Scientist: A methionine on a loop stands out in this site on a putative phosphatase from Trueperella, with several side chains of a 93-residue minibinder gathered around it.

The target sequence is: MRTPVLDFDNLPWPRGALKHAVFDIDGTLTDEHSITSDVTIAALRALDDAGVPIALATGRLLNGGANLVRRAGIHAWVIAAGGGVVWNGKDIVSAHYMDVEEVEQVTAMAHGNGLVPFYFDEERIYADRAALDAMGMLEINENASEGQPVLDLDQFTPAHATKVSLAAATPDHMNDVIGAFTKRFPTTTRSHANFLDIVAPGVTKWEGIERALAVRGLRAEDGLGVGDSENDVAWLSRIGYPVAAALASPEVLETCRWRLPKVDDAVARLLQAEVARRAKDD

The starting binder is: MGRWLEFSDEEIFEFWAILIYGEKAAAEYTNPDSPRYREYLEARREQLEKRLASGELDDEIRALAERRLKAVRALLVRNDRRRARAARRSGRR

A model of the two together, with the target as the first chain:
Amino acid sequence: MRTPVLDFDNLPWPRGALKHAVFDIDGTLTDEHSITSDVTIAALRALDDAGVPIALATGRLLNGGANLVRRAGIHAWVIAAGGGVVWNGKDIVSAHYMDVEEVEQVTAMAHGNGLVPFYFDEERIYADRAALDAMGMLEINENASEGQPVLDLDQFTPAHATKVSLAAATPDHMNDVIGAFTKRFPTTTRSHANFLDIVAPGVTKWEGIERALAVRGLRAEDGLGVGDSENDVAWLSRIGYPVAAALASPEVLETCRWRLPKVDDAVARLLQAEVARRAKDD
Amino acid sequence: MGRWLEFSDEEIFEFWAILIYGEKAAAEYTNPDSPRYREYLEARREQLEKRLASGELDDEIRALAERRLKAVRALLVRNDRRRARAARRSGRR
């Protein structure tokens, strides 16, 4: 193990060095069941109360990050949709949208290849709900405790598309068709055996974080960063105090200067230690 | 008849979880030990019950909904037994 384990009783950075903090959500602020504990929520609140600017950087849609901010009752920014959407706690201040003509071309090609399109704006998912119902696939229900039902396509504004996901019923069907999409739409990726995604060009977590930091007048080198997976490597390599989450991938471990110990609520314990150190009086 | 109509309840759960939450988080919705698994099953049961009660389904879609409701109910019963078994094991430290 090359990446040293962080000692909560002896934090390795000088007092006051952290001018802000950036956290990935899934795998960092969540446990193995994708739940953010009340202890973690309280620790985020304590950090916010101490005056440390907070940002969450997530692959989730905005609502997935914004709900966490609201639950915690904190002043935080969210870099959502893998970097494509920047929200300041009140308003979307930046978004990377697909070209409307590209959305239309993707749609036409999806239908020509028997793929089912799902459209994403800044916050919601849209689809032809009648078609989904006829296929026996409509799953989003009225008790959507996450508050994220699939809306009908006639509510969708193509100019606000951040992503289009195309689904095949089988991996073999996707295997047969994805090459044509990759040739025509450069951002095409295979997000799952049954899904391909097409997004606006240039969307990365680092790009979104950099934009948010610039607007806030903050420098990456003054920030604490905690993340766990490959899409965190680029921005963790730029943050001044990069910390690998307890279950971080090998690539994140190699990028970070420290790692969290494998204990419950490890991020919460880090934040509690930092807040406690700041509260000490000379 | 499309292949979509042949999806199992687990395949439908995974499909939607991947779309909504991403592949990393989706595993918890197919994990019987996760509270997310049970939450999703209960939501699905309620939706199917509501649709069947509406009286607005074609015969083919009604039959599909009835089969899926039966499967979801069976999964909920199995999950009750699993949680009861787990609770007995964790009741002593």

What surrounds that methionine?

Colleague: It is the target's M137, part of a nonpolar patch with F118, A167 and F195 on the strands. The binder's first two helices cover this patch, while its third and fourth meet more polar target residues, including H33, S34, D133, E146 and D228. All the structures and outcomes here are computed from models of the interface, and none is measured.

Scientist: What does F15L, in the binder's second helix, do?

Colleague: It ranks worse than the starting design. F15 lies against the target's F118, M137, A167 and F195. The leucine variant has no reliable pose, so its contacts are unknown, but a smaller side chain without a ring probably fills that space less well.

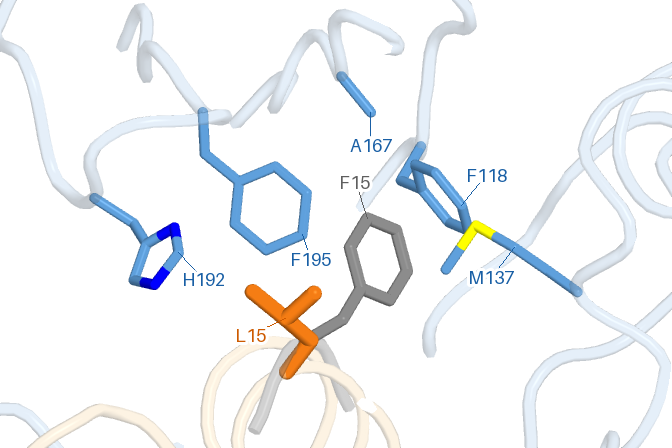
F15L is shown with target residues F118, M137, A167, H192 and F195, with the old side chain gray, the new one orange and the target's residues blue. Throughout, dashed lines are the polar contacts of just the one model drawn; some don't hold up in repeat predictions, and the text doesn't count them.

Scientist: And F7D, in the loop after the binder's first helix?

Colleague: That is a large predicted loss. F7 covers the target's M137 and A169. The variant cannot be placed with confidence, though a carboxylate would presumably give up water there and find no polar partner in return.

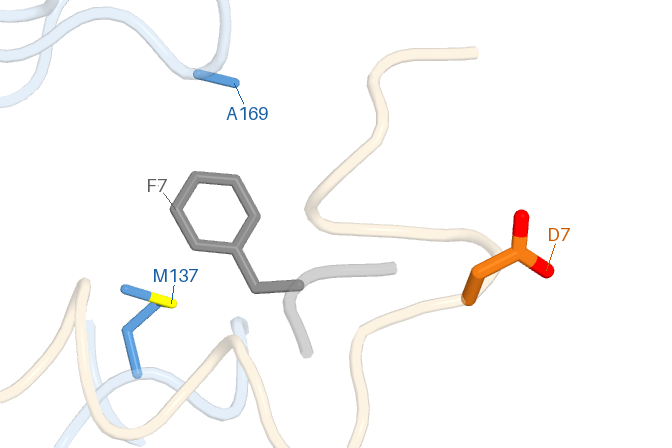
F7D is shown with the target's M137 and A169, the variant overlaid on the earlier pose.

Scientist: How does R36E fare in the fourth helix?

Colleague: It is expected to reduce affinity. R36 donates a hydrogen bond to the backbone of the target's S34 and forms a salt bridge with its E146. The new pose is uncertain, but glutamate can do neither job and might repel E146.

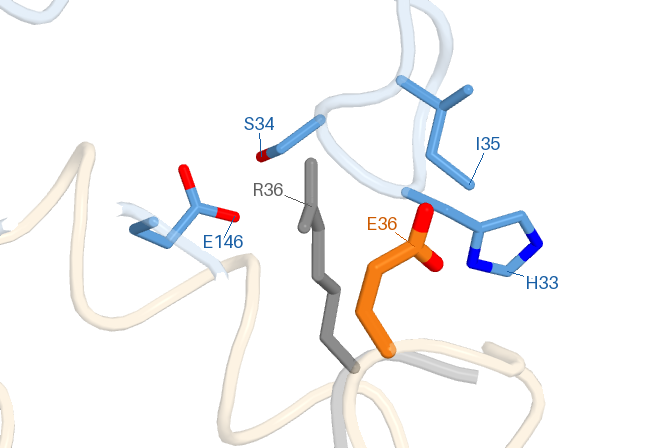
R36E is shown with the target's H33, S34, I35 and E146, the variant overlaid on the earlier pose.

Scientist: What about K50S, further along that helix?

Colleague: It ranks about the same, so it is not kept. Neither lysine nor serine makes lasting contact with the target, which may be why the position tolerates the swap. A few contacts shift elsewhere, with no clear net effect.

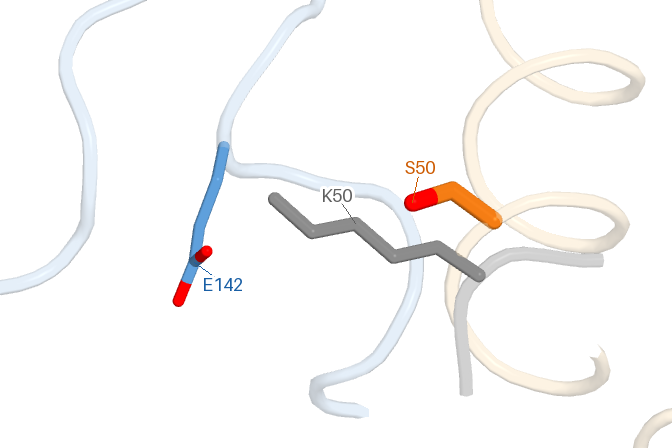
K50S is shown with the target's E142.

Scientist: And its neighbor, with R51Y?

Colleague: The calculation disfavors it. R51 forms a salt bridge with D133 on a target helix. No dependable pose emerges for tyrosine, but losing the positive charge that complements the aspartate is a plausible cause.

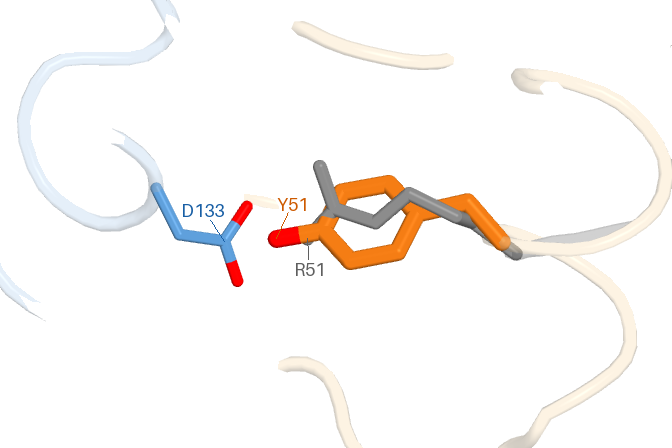
R51Y is shown with the target's D133, the variant overlaid on the earlier pose.

Scientist: What happens with Y21A, in the second helix?

Colleague: It is computed to be unfavorable. The Y21 ring rests against the target's E146. Alanine is probably too short to supply that surface, although the variant's placement is too uncertain to confirm it.

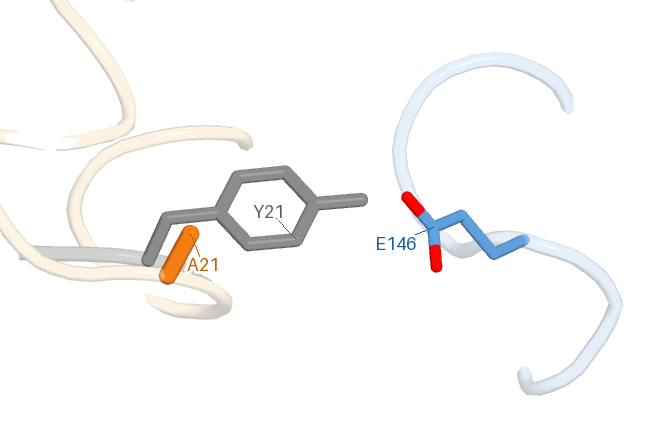
Y21A is shown with the target's E146.

Scientist: Does Q47H, in the fourth helix, change anything?

Colleague: The ranking is essentially unchanged. Glutamine only brushes the target's I140, N141 and E142, and histidine only brushes E139, so there seems to be little to gain or lose. The starting design remains the best design so far.

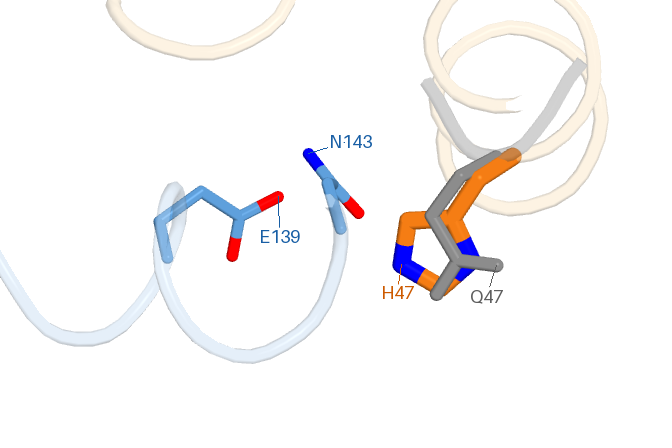
Q47H is shown with the target's E139 and N143, the old binder overlaid on the new pose.

Scientist: How about Y29N, in the third helix?

Colleague: It ranks far worse, and the variant has no trustworthy pose. Y29 merely grazes the target's E146, so the contacts do not explain a loss this large.

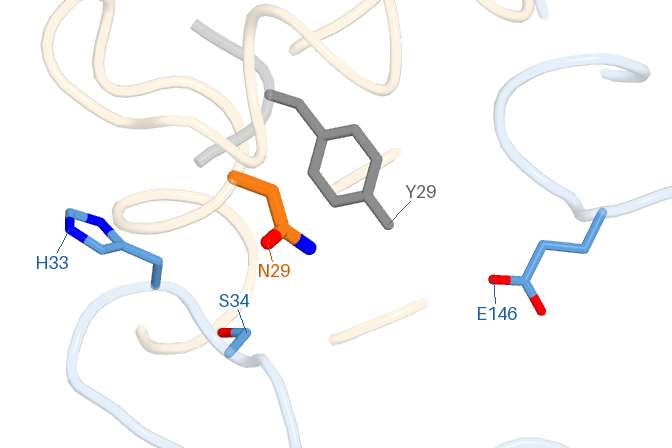
Y29N is shown with the target's H33, S34 and E146.

Scientist: What does the charge reversal E28K do next door?

Colleague: The calculation is about neutral, and the mutation is not kept. E28 sits against the target's E32 and H33 and hydrogen-bonds to H33. Lysine instead touches the target's S34 and forms a salt bridge with E146, but comes near the like-charged R60. These gains and losses may cancel.

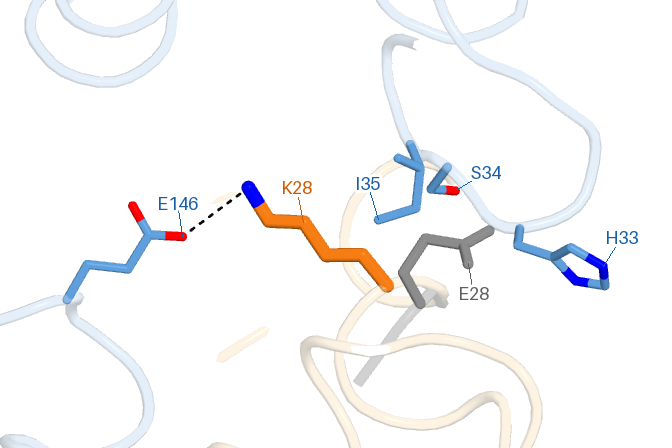
E28K is shown with the target's H33, S34, I35 and E146, the old binder overlaid on the new pose.

Scientist: And R44F, in the fourth helix?

Colleague: It is expected to enhance affinity, and it becomes the best design so far. Arginine's salt bridge with the target's E139 gives way to a phenyl ring against I140. The binder's W16 also gains contact with the target's L138, and its A43 with A144. Covering nonpolar surface may be worth more here than an ion pair that competes with water.

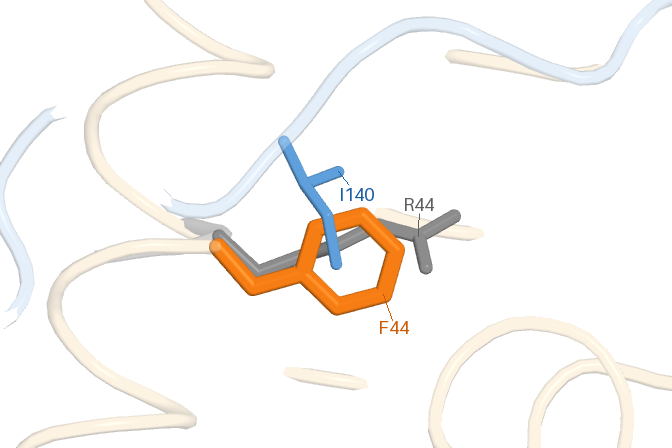
R44F is shown with the target's I140, the old binder overlaid on the new pose.

Scientist: With F44 in place, what does E28M do?

Colleague: It is a predicted gain and is carried forward. In this background E28 only skims the target's S34 and R60, whereas methionine settles against E32 and H33. A flexible, uncharged side chain can probably lie along this loop without putting another negative charge near E32.

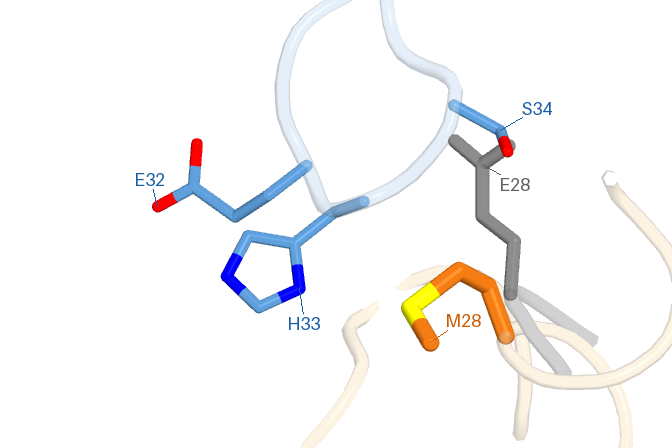
E28M is shown with the target's E32, H33 and S34, the old binder overlaid on the new pose.

Scientist: What about W16Y, in the second helix?

Colleague: It is strongly disfavored against the R44F/E28M design. W16 spans the target's F118, M137, E139 and I140. Tyrosine keeps I140 and touches L138, hydrogen-bonding to its backbone, but leaves F118 and M137. The pose shifts, and the binder's R36 loses its salt bridge with the target's E146. The larger indole seems to help seat the whole binder.

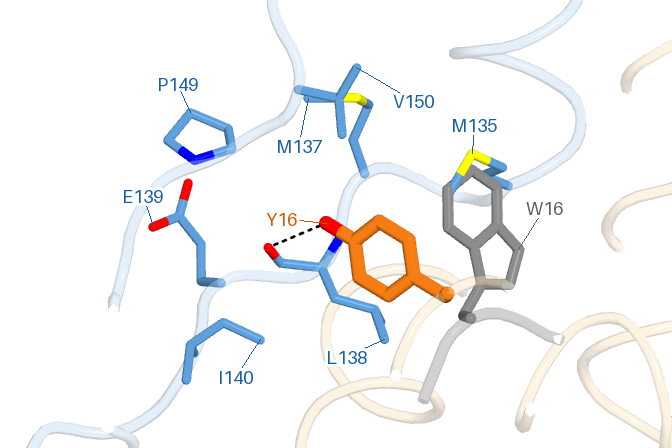
W16Y is shown with the target's M135, M137, L138, E139, I140, P149 and V150.

Scientist: And F15M beside it?

Colleague: That is computed to be highly unfavorable. Methionine keeps phenylalanine's contacts with the target's M137 and F195 but misses F118 and A167. The binder's W4 and F7 also lose M137, and its L5 loses M135. Taken with the leucine result, this suggests that the position needs the ring's breadth as well as its nonpolar character.

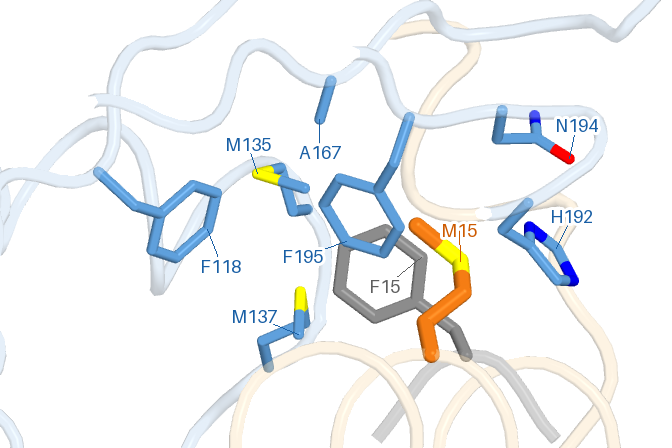
F15M is shown with the target's F118, M135, M137, A167, H192, N194 and F195.

Scientist: How does I20G, in the same helix, turn out?

Colleague: It is expected to reduce affinity sharply. In the best design so far, I20 nestles against the target's N141, G147 and Q148, with a backbone-to-backbone hydrogen bond to Q148. The variant's pose is unresolved. Glycine removes the side chain and may also loosen the helix that positions that backbone.

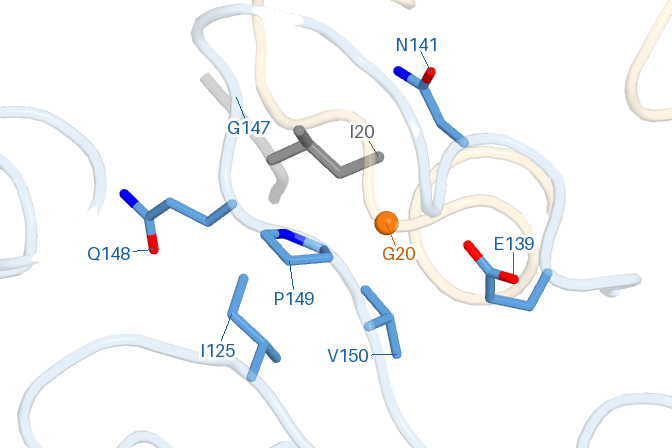
I20G is shown with the target's I125, E139, N141, G147, Q148, P149 and V150, the variant overlaid on the earlier pose.

Scientist: What does Y29R do in the third helix?

Colleague: The calculation favors it, so it joins R44F/E28M in the best design so far. Tyrosine has no persistent target contact here. Arginine lies against the target's S34, hydrogen-bonds to it and forms a salt bridge with E146, which apparently outweighs coming near R60. Asparagine presumably lacks the reach and charge to do this. The binder's W16 also gains a hydrogen bond to the backbone of the target's M137.

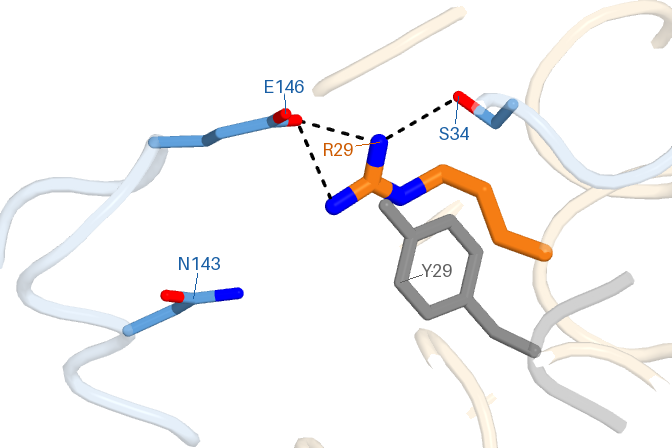
Y29R is shown with the target's S34, N143 and E146.

Scientist: And M28E, which restores the original residue there?

Colleague: It ranks much worse. M28 now touches the target's D26, E32, H33 and S34, while glutamate keeps only H33, to which it hydrogen-bonds. The binder's A25 also loses the target's D26, and its K24 loses S229. As with the forward mutation, broad uncharged contact seems to suit this partly acidic loop better than a carboxylate.

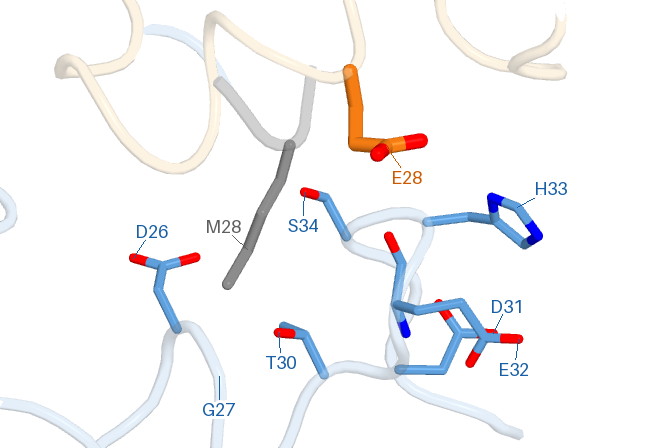
M28E is shown with the target's D26, G27, T30, D31, E32, H33 and S34.

Scientist: What about K24R, in that same helix?

Colleague: It is a predicted loss. Both side chains form a salt bridge with the target's D228, but only lysine also rests against S229. With the charge conserved, the bulkier guanidinium group may simply fit less well.

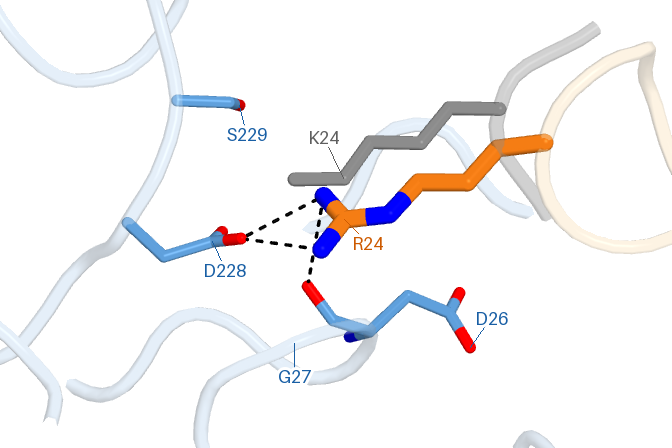
K24R is shown with the target's D26, G27, D228 and S229.

Scientist: Which design comes out best overall?

Colleague: E28M/Y29R/R44F, which ranks far better than the start and has a confidently predicted interface.

Its sequence is: MGRWLEFSDEEIFEFWAILIYGEKAAAMRTNPDSPRYREYLEAFREQLEKRLASGELDDEIRALAERRLKAVRALLVRNDRRRARAARRSGRR

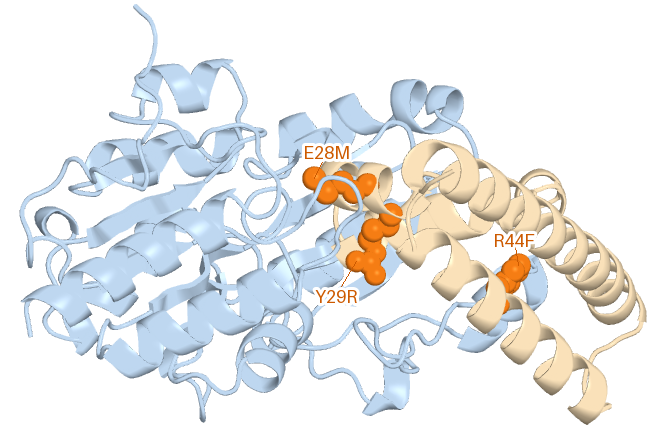
The whole final complex is shown with the target pale blue, the binder pale orange and the side chains that differ from the start as orange spheres.

Scientist: So what does this target want from a binder?

Colleague: The predictions favor large nonpolar side chains over the target's M137, F118 and F195, with the binder's F7, F15 and W16 as anchors. W4 and L19 also cover this patch, though neither is varied here. The binder's I20 and Y21 are favored over much smaller replacements.

Around that core, they favor positive binder residues facing the target's acids: K24 at D228, R29 at E146 and R51 at D133. The binder's R36 also seems worth keeping, and in the final model it holds the backbone of the target's S34. Uncharged bulk is preferred at two binder positions, with M28 along the target's loop around H33, and F44 by the loop carrying E139 and I140. Binder positions 47 and 50 tolerate the swaps tried.

The predictions argue against acids at binder positions 7, 28 and 36, asparagine at 29 and tyrosine at 51. They also disfavor seemingly mild swaps where the fit appears close: leucine or methionine at 15, tyrosine at 16 and arginine at 24.